User: What is the target, and where does the binder sit on it?

Advisor: It is an Aureimonas transcriptional regulator with an XRE-family helix-turn-helix domain, possibly just one domain of the protein. The starting nanobody sits mainly against a helix near the N-terminus. All structures and binding effects here are computed, not measured.

User: Here is the target: MTQPDPTDVHVGRIIRARRMAKGLTLGQLAHGIGVSHQQVHEYEKGANRVSASTLYRMAGVLGITPDAFFHDLSTPMPPPAPPVESRPG
And the starting nanobody: QVQLVESGGGSVQAGGSLRLSCAASGQTSSIYVRGWFRQAPGKEREGVAALFPGDNSAYYADSVKGRFTVSLDNAKNTVYLQMNSLKPEDTALYYCAAIALVEGSDDYDDLKIYWGQGTQVTVSA

Modelled complex:
């Protein structure tokens, strides 16, 4: 039984959260990036790794830059800091 | 378990402004998205705007870009939707939403949408 890589699980959560926030269905995202419904489902669960080219297309559909998929990965225990600065979108 | 309370809806003339508020309570540390959706009569619910607390980025639907601004007051756990240059087509029931991990789940990809009760925005020509 395959255990998903924690990085793939994290990326999958960002994909799902961004898709849900835009009100997109699995089918709509799948269509936009040229993959099947089931593949998007697997990406979102971290059950299937997402190629770099697919992440790039996915970022386009989701309206983000690809680095957004990796935010918070390098800091599993965030530093003690004041609230994060606002950034222009 | 996230509870959401909206306020700020009402009636305005086209070109006017409104600010919606959405206070969150409960398990707010597990929230990935603080967002706003709307549903006009006879239409599907659509995403309007969202904040992503993990990287402080924002999303806006094309129909509201440049007119609406979403912001977060972390101290009050309250998200705001500033709505400017309102048009009659913005008339809808507006819902705040939070997308969060389900408390007690063994599955890390178990995200749920929590909804507020909705607040009506009516824009007259």

Advisor: Numbering runs sequentially along each chain, not by an antibody scheme. Each round mutates the parent, meaning the best design so far, and is judged against it.

User: True or false: V33P+S57H would cost the binder some binding.

Advisor: True, predicted binding falls sharply. In the parent, CDR1's Val33 rests against target Ala17 and Ala21, and CDR2's Ser57 hydrogen-bonds to target Arg18. The variant finds no reliable pose. Proline may distort the backbone, or histidine may crowd the arginine.

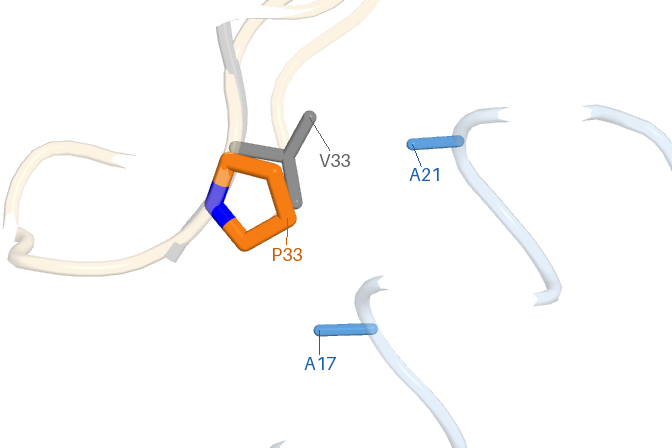
V33P overlaid on the parent's pose near target Ala17 and Ala21, with the old side chain gray, the new orange and target residues blue. Here and below, any dashes link polar atoms that lie close in one sampled model; the text follows the consensus of the predictions, so the two can differ.

User: Would L111D be a step backward?

Advisor: Yes, a large one in the prediction. CDR3's Leu111 lies against target Arg16 and Ala17, with a backbone hydrogen bond to Arg16. Aspartate yields no convincing pose, suggesting that this spot needs nonpolar bulk despite the nearby positive charge.

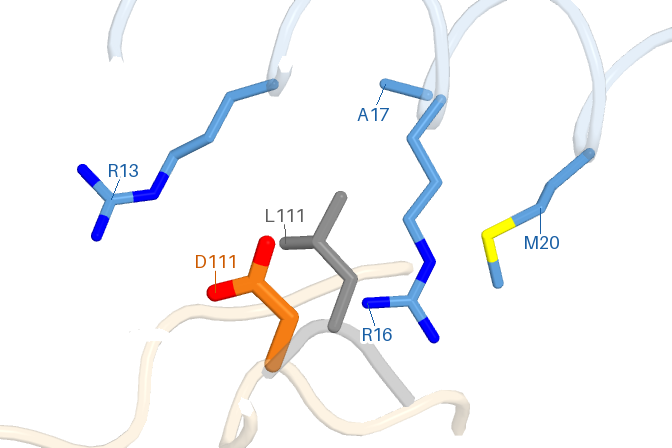
L111D overlaid on the parent's pose, with target Arg13, Arg16, Ala17 and Met20.

User: Does F52L+G54D make a weaker binder?

Advisor: Yes, it is predicted to be much weaker. In CDR2, Phe52 covers target Arg18 and Ala21, while Gly54 grazes target Asp72. No dependable pose emerges. Losing the ring could hurt, as could putting one carboxylate beside another.

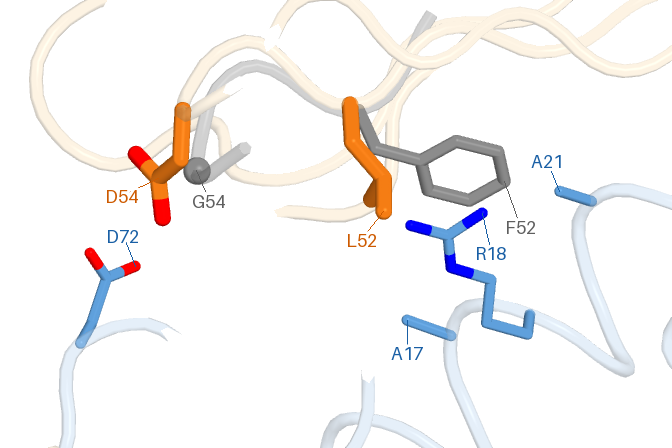
F52L+G54D overlaid on the parent's pose, with target Ala17, Arg18, Ala21 and Asp72.

User: True or false: D55S would cost binding.

Advisor: True, modelled binding worsens. CDR2's Asp55 forms a salt bridge with target Arg18 and a hydrogen bond with target His71. Serine leaves the pose uncertain, perhaps because it is too short to engage this patch.

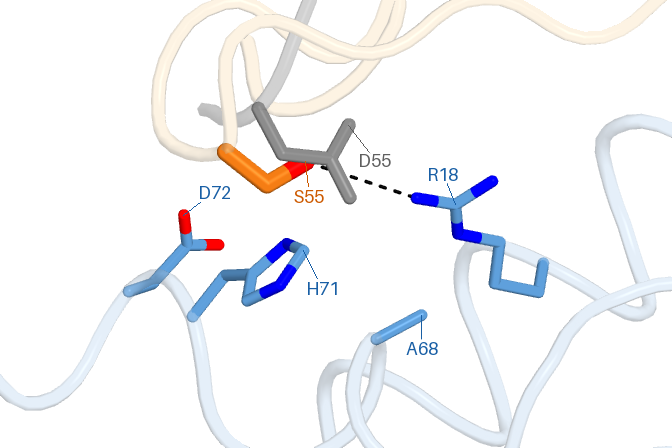
D55S beside target Arg18, Ala68, His71 and Asp72.

User: Would D55N be a step backward?

Advisor: No, a predicted step forward, and it becomes the parent. Asn55 gives up the salt bridge and only brushes target His71, but the pose shifts. Binder Gln27 and Ser30 reach Ala81 in the target's proline-rich tail, and binder Tyr32 trades target Arg13 for Met77, while binder Val33 loses its packing on the helix. The gain probably comes from this repositioning, and the salt bridge appears dispensable.

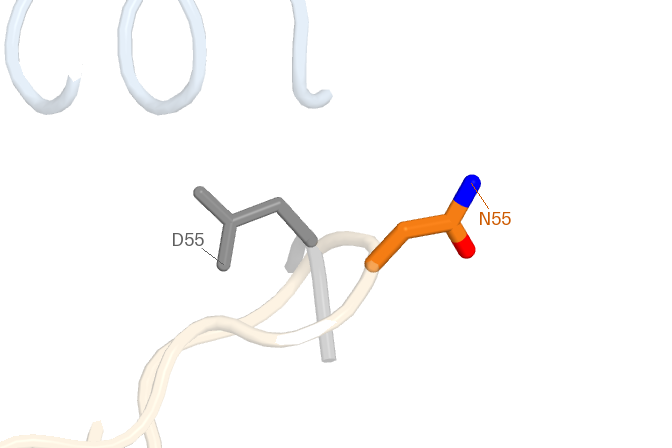
D55N, with the old binder overlaid on the new pose.

User: Does G54R+D109I+I113M weaken the binder?

Advisor: No, it is predicted to be stronger, and all three mutations carry forward. Where glycine only skimmed target Thr75, Arg54 forms a salt bridge with target Asp72, hydrogen-bonds to the Thr75 and Pro76 backbone, and lies along Met77 and Pro78. In CDR3, Ile109 meets target Pro80, whereas the aspartate had no stable partner by now. Met113 keeps isoleucine's contact with target Met20. Arginine adds the most contacts, but this round cannot divide the credit.

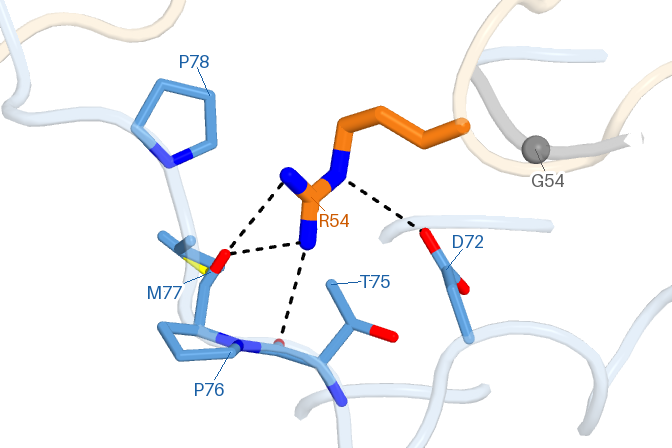
G54R with target Asp72, Thr75, Pro76, Met77 and Pro78.

User: True or false: R54M would cost binding.

Advisor: True, and the predicted loss is large. Met54 still packs along target Thr75 through Pro78 and has a backbone hydrogen bond to Thr75, but the Asp72 salt bridge and the Pro76 hydrogen bond disappear. Length alone seems insufficient without arginine's charged, hydrogen-donating tip.

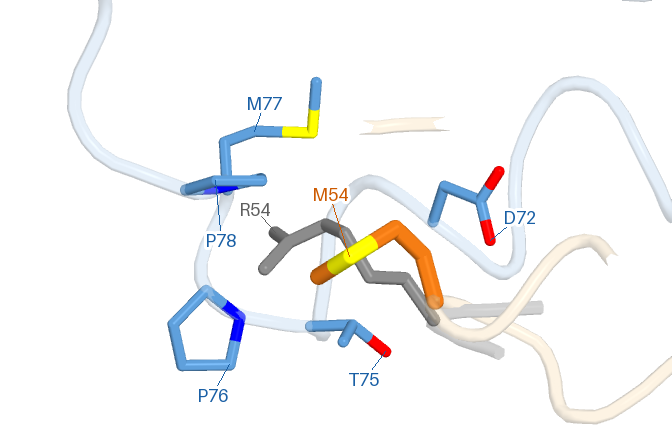
R54M with target Asp72, Thr75, Pro76, Met77 and Pro78.

User: Would N55L+D110N+L111Q be a step backward?

Advisor: Yes, computed binding drops steeply. In this parent, Asn55 hydrogen-bonds to target His71, Asp110 pairs with target Arg16, and Leu111 spans target Arg13, Arg16, Ala17 and Met20. The variant has no credible pose. Removing a polar amide, a charge and a hydrophobic anchor together leaves the cause open.

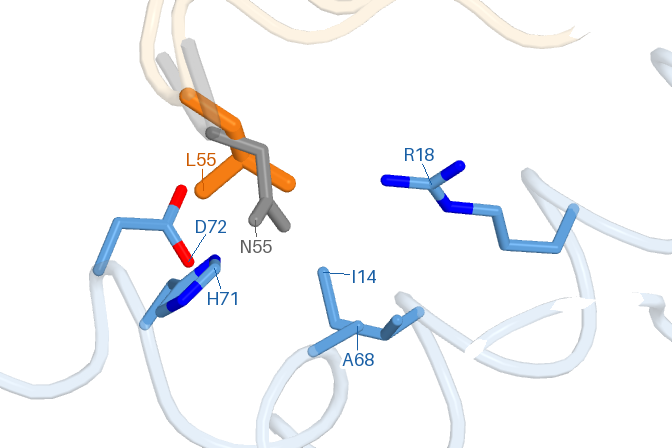
N55L overlaid on the parent's pose, with target Ile14, Arg18, Ala68, His71 and Asp72.

User: Does E103P make a weaker binder?

Advisor: Not weaker, just about equivalent in the prediction, so the parent stays. CDR3's Glu103 lies against target Pro80 and Pro83 and makes a backbone hydrogen bond with Ala81. Proline only grazes Pro80 and Ala81, and binder Ile109 leaves Pro80. Binder Gln27 regains target Ala81, which may compensate.

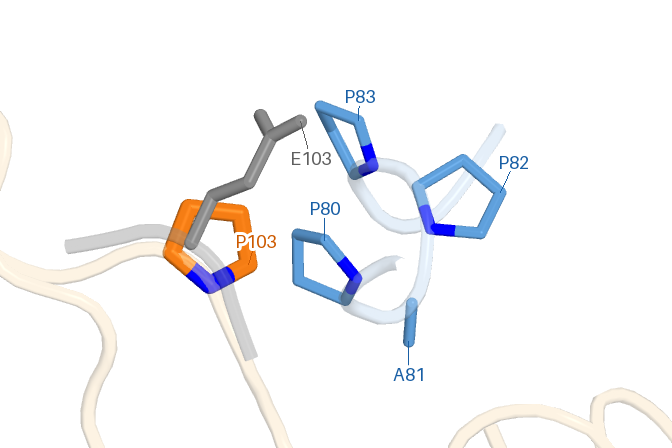
E103P with target Pro80, Ala81, Pro82 and Pro83.

User: True or false: N55E+L101P would cost binding.

Advisor: True, a heavy predicted loss. Glu55 restores a salt bridge to target Arg18 but lacks asparagine's hydrogen bond to His71. CDR3's Leu101 packs against target Met77, Pro78 and Pro80 and bonds backbone to backbone with Ala81; proline, which has no amide hydrogen, keeps none of this. The pose shifts, and binder Arg54 loses its backbone partners. A loosened hold on the tail is a plausible cause, though either mutation could contribute.

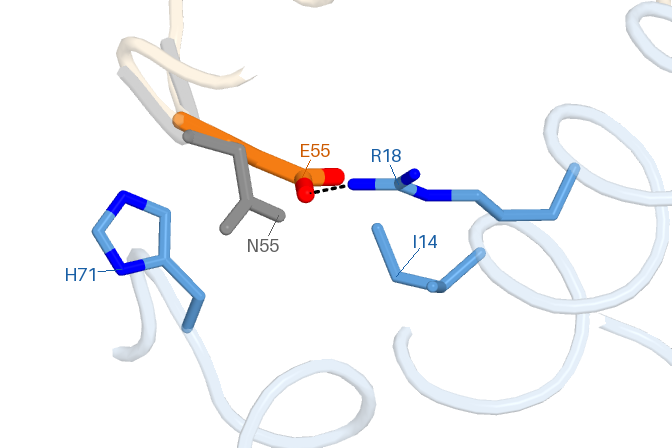
N55E, with the old binder overlaid on the new pose, near target Ile14, Arg18 and His71.

User: Would N55Q+M113Q be a step backward?

Advisor: Yes, a big one by the computation, with no trustworthy pose. Gln55 lengthens the amide that hydrogen-bonds to target His71, and Gln113 puts a polar group where methionine rests on target Met20. Either the extra reach or the polarity could be responsible.

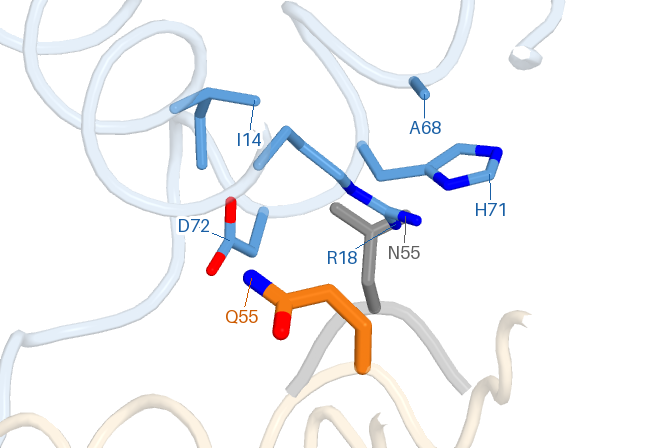
N55Q overlaid on the parent's pose, with target Ile14, Arg18, Ala68, His71 and Asp72.

User: Does R54S+L101A weaken the binder?

Advisor: Yes, greatly, as modelled. Ser54 manages a hydrogen bond to target Asp72 but loses arginine's salt bridge and reach along the tail. Ala101 keeps the backbone bond to target Ala81 but sheds the packing on Met77, Pro78 and Pro80. Both truncations strip contact from the same stretch, which likely explains the drop.

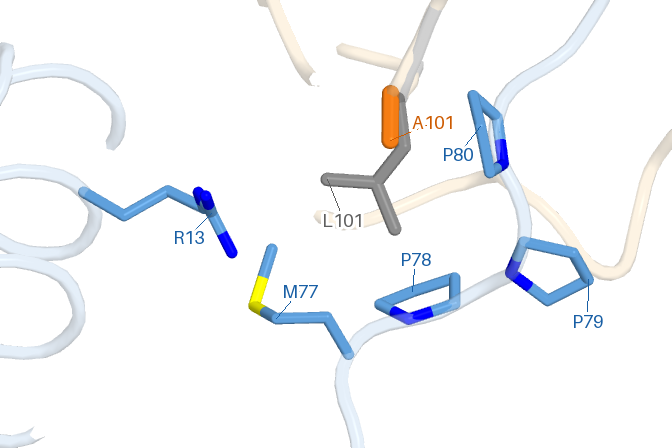
L101A with target Arg13, Met77, Pro78, Pro79 and Pro80.

User: True or false: S29Y would cost binding.

Advisor: True, predicted binding is far poorer. CDR1's Ser29 only skims target Pro78 and Pro79, whereas tyrosine packs against Pro79, and binder Gln27 gains target Pro82. Aromatic rings often suit prolines, and these contacts do not explain the loss.

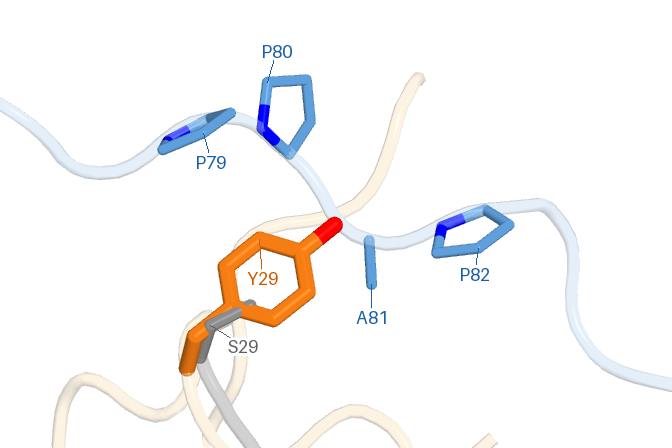
S29Y with target Pro79, Pro80, Ala81 and Pro82.

User: Would Y59S+A100V be a step backward?

Advisor: No, a predicted advance, and this becomes the parent. CDR2's Tyr59 leans on target Lys22, while serine just brushes Arg18. CDR3's Ala100 has no steady contact, and valine only grazes target Ala81. Elsewhere, binder Ser30 gains hydrogen bonds to the target's Pro79 and Ala81 backbone, and framework Gly47 bonds backbone to backbone with target Lys22, though some other packing is lost. The benefit looks indirect, and neither mutation can be credited alone.

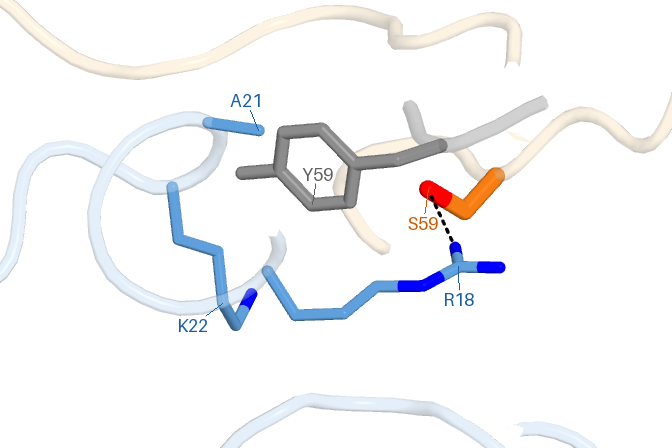
Y59S with target Arg18, Ala21 and Lys22.

User: Does E103P weaken this new parent?

Advisor: No, predicted binding is again about level, and the parent is kept. Pro103 retains target Pro83 but loses Pro80, Pro82 and the backbone bond to Ala81. Meanwhile binder Gln27 picks up target Ala81, and binder Leu111 target Arg13. Glutamate's contacts seem replaceable.

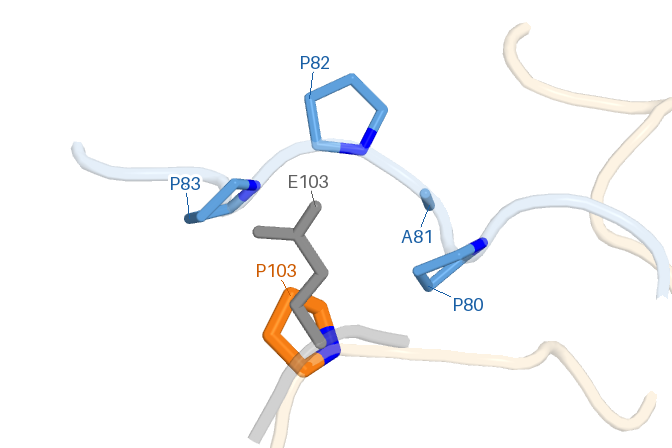
E103P with target Pro80, Ala81, Pro82 and Pro83.

User: True or false: V33E+L101F would cost binding.

Advisor: True, the modelled loss is severe and no clear pose remains. Binder Val33 now only grazes target Ala17, yet glutamate would bring charge near that nonpolar surface. Phenylalanine may fit poorly where Leu101 nestles against target Met77, Pro78 and Pro80. Either could be the cause.

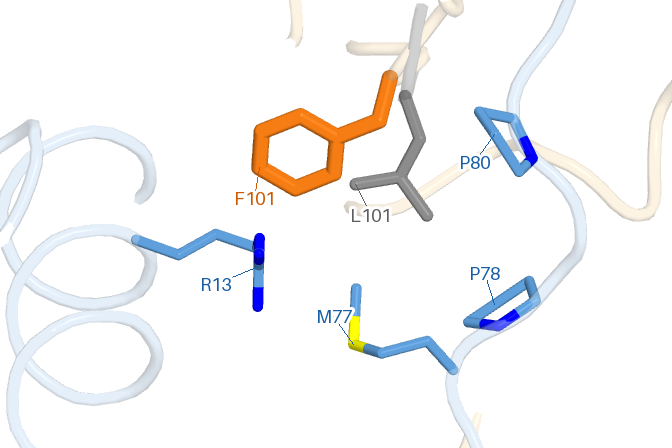
L101F overlaid on the parent's pose, with target Arg13, Met77, Pro78 and Pro80.

User: Would F52N+R54T be a step backward?

Advisor: Yes, a long way back in the prediction, without a settled pose. In the parent, Phe52 covers target Ala17 and Arg18, and Arg54 hydrogen-bonds to the backbone of target Asp72, Thr75 and Pro76. Smaller polar residues probably cannot supply that surface or reach.

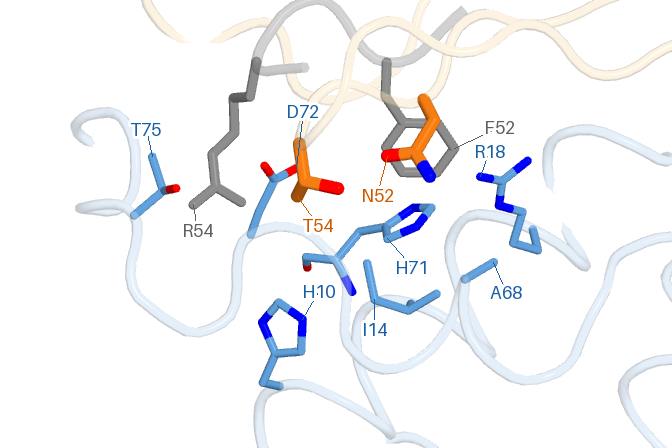
R54T+F52N overlaid on the parent's pose, with target residues including Arg18, His71, Asp72 and Thr75.

User: Which design is best overall?

Advisor: The one carrying G54R+D55N+Y59S+A100V+D109I+I113M. It has a confidently modelled interface and is predicted to bind far better than the start.
Its sequence is: QVQLVESGGGSVQAGGSLRLSCAASGQTSSIYVRGWFRQAPGKEREGVAALFPRNNSASYADSVKGRFTVSLDNAKNTVYLQMNSLKPEDTALYYCAAIVLVEGSDDYIDLKMYWGQGTQVTVSA

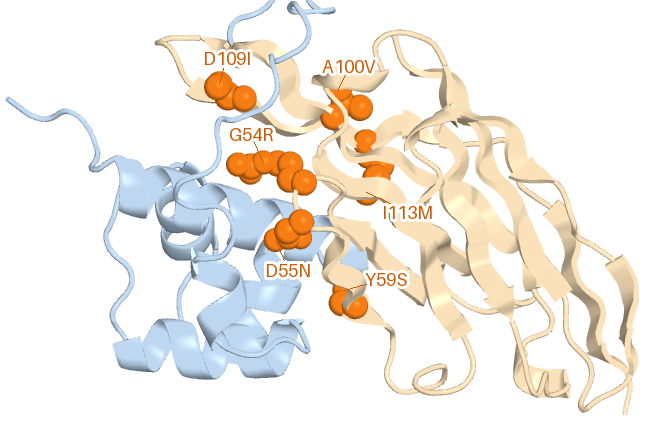
The final complex, with the target pale blue, the binder pale orange and side chains that differ from the start as orange spheres.

User: So what does this target want from a binder?

Advisor: The predictions favor holding the helix and the proline-rich tail together. On the helix, they favor hydrophobic side chains over target Ala17, Met20 and Ala21, supplied by binder Tyr32, Phe37, Phe52, Ile99, Leu111 and Met113, with binder Asp110 pairing with target Arg16.

Toward the tail, they favor arginine at binder position 54, donating hydrogen bonds to the backbone of target Asp72, Thr75 and Pro76, and asparagine at 55, which ends up bonding to Asp72. Binder Leu101 and Ile109 provide aliphatic packing around target Pro80, and binder Ser30 bonds to the tail's backbone. Position 103 accepts glutamate or proline.

On their own, aspartate at 111, methionine at 54, serine at 55 and tyrosine at 29 are each predicted to hurt. Replacing Phe52 or Leu101 also looks risky, though those mutations appear only in combinations.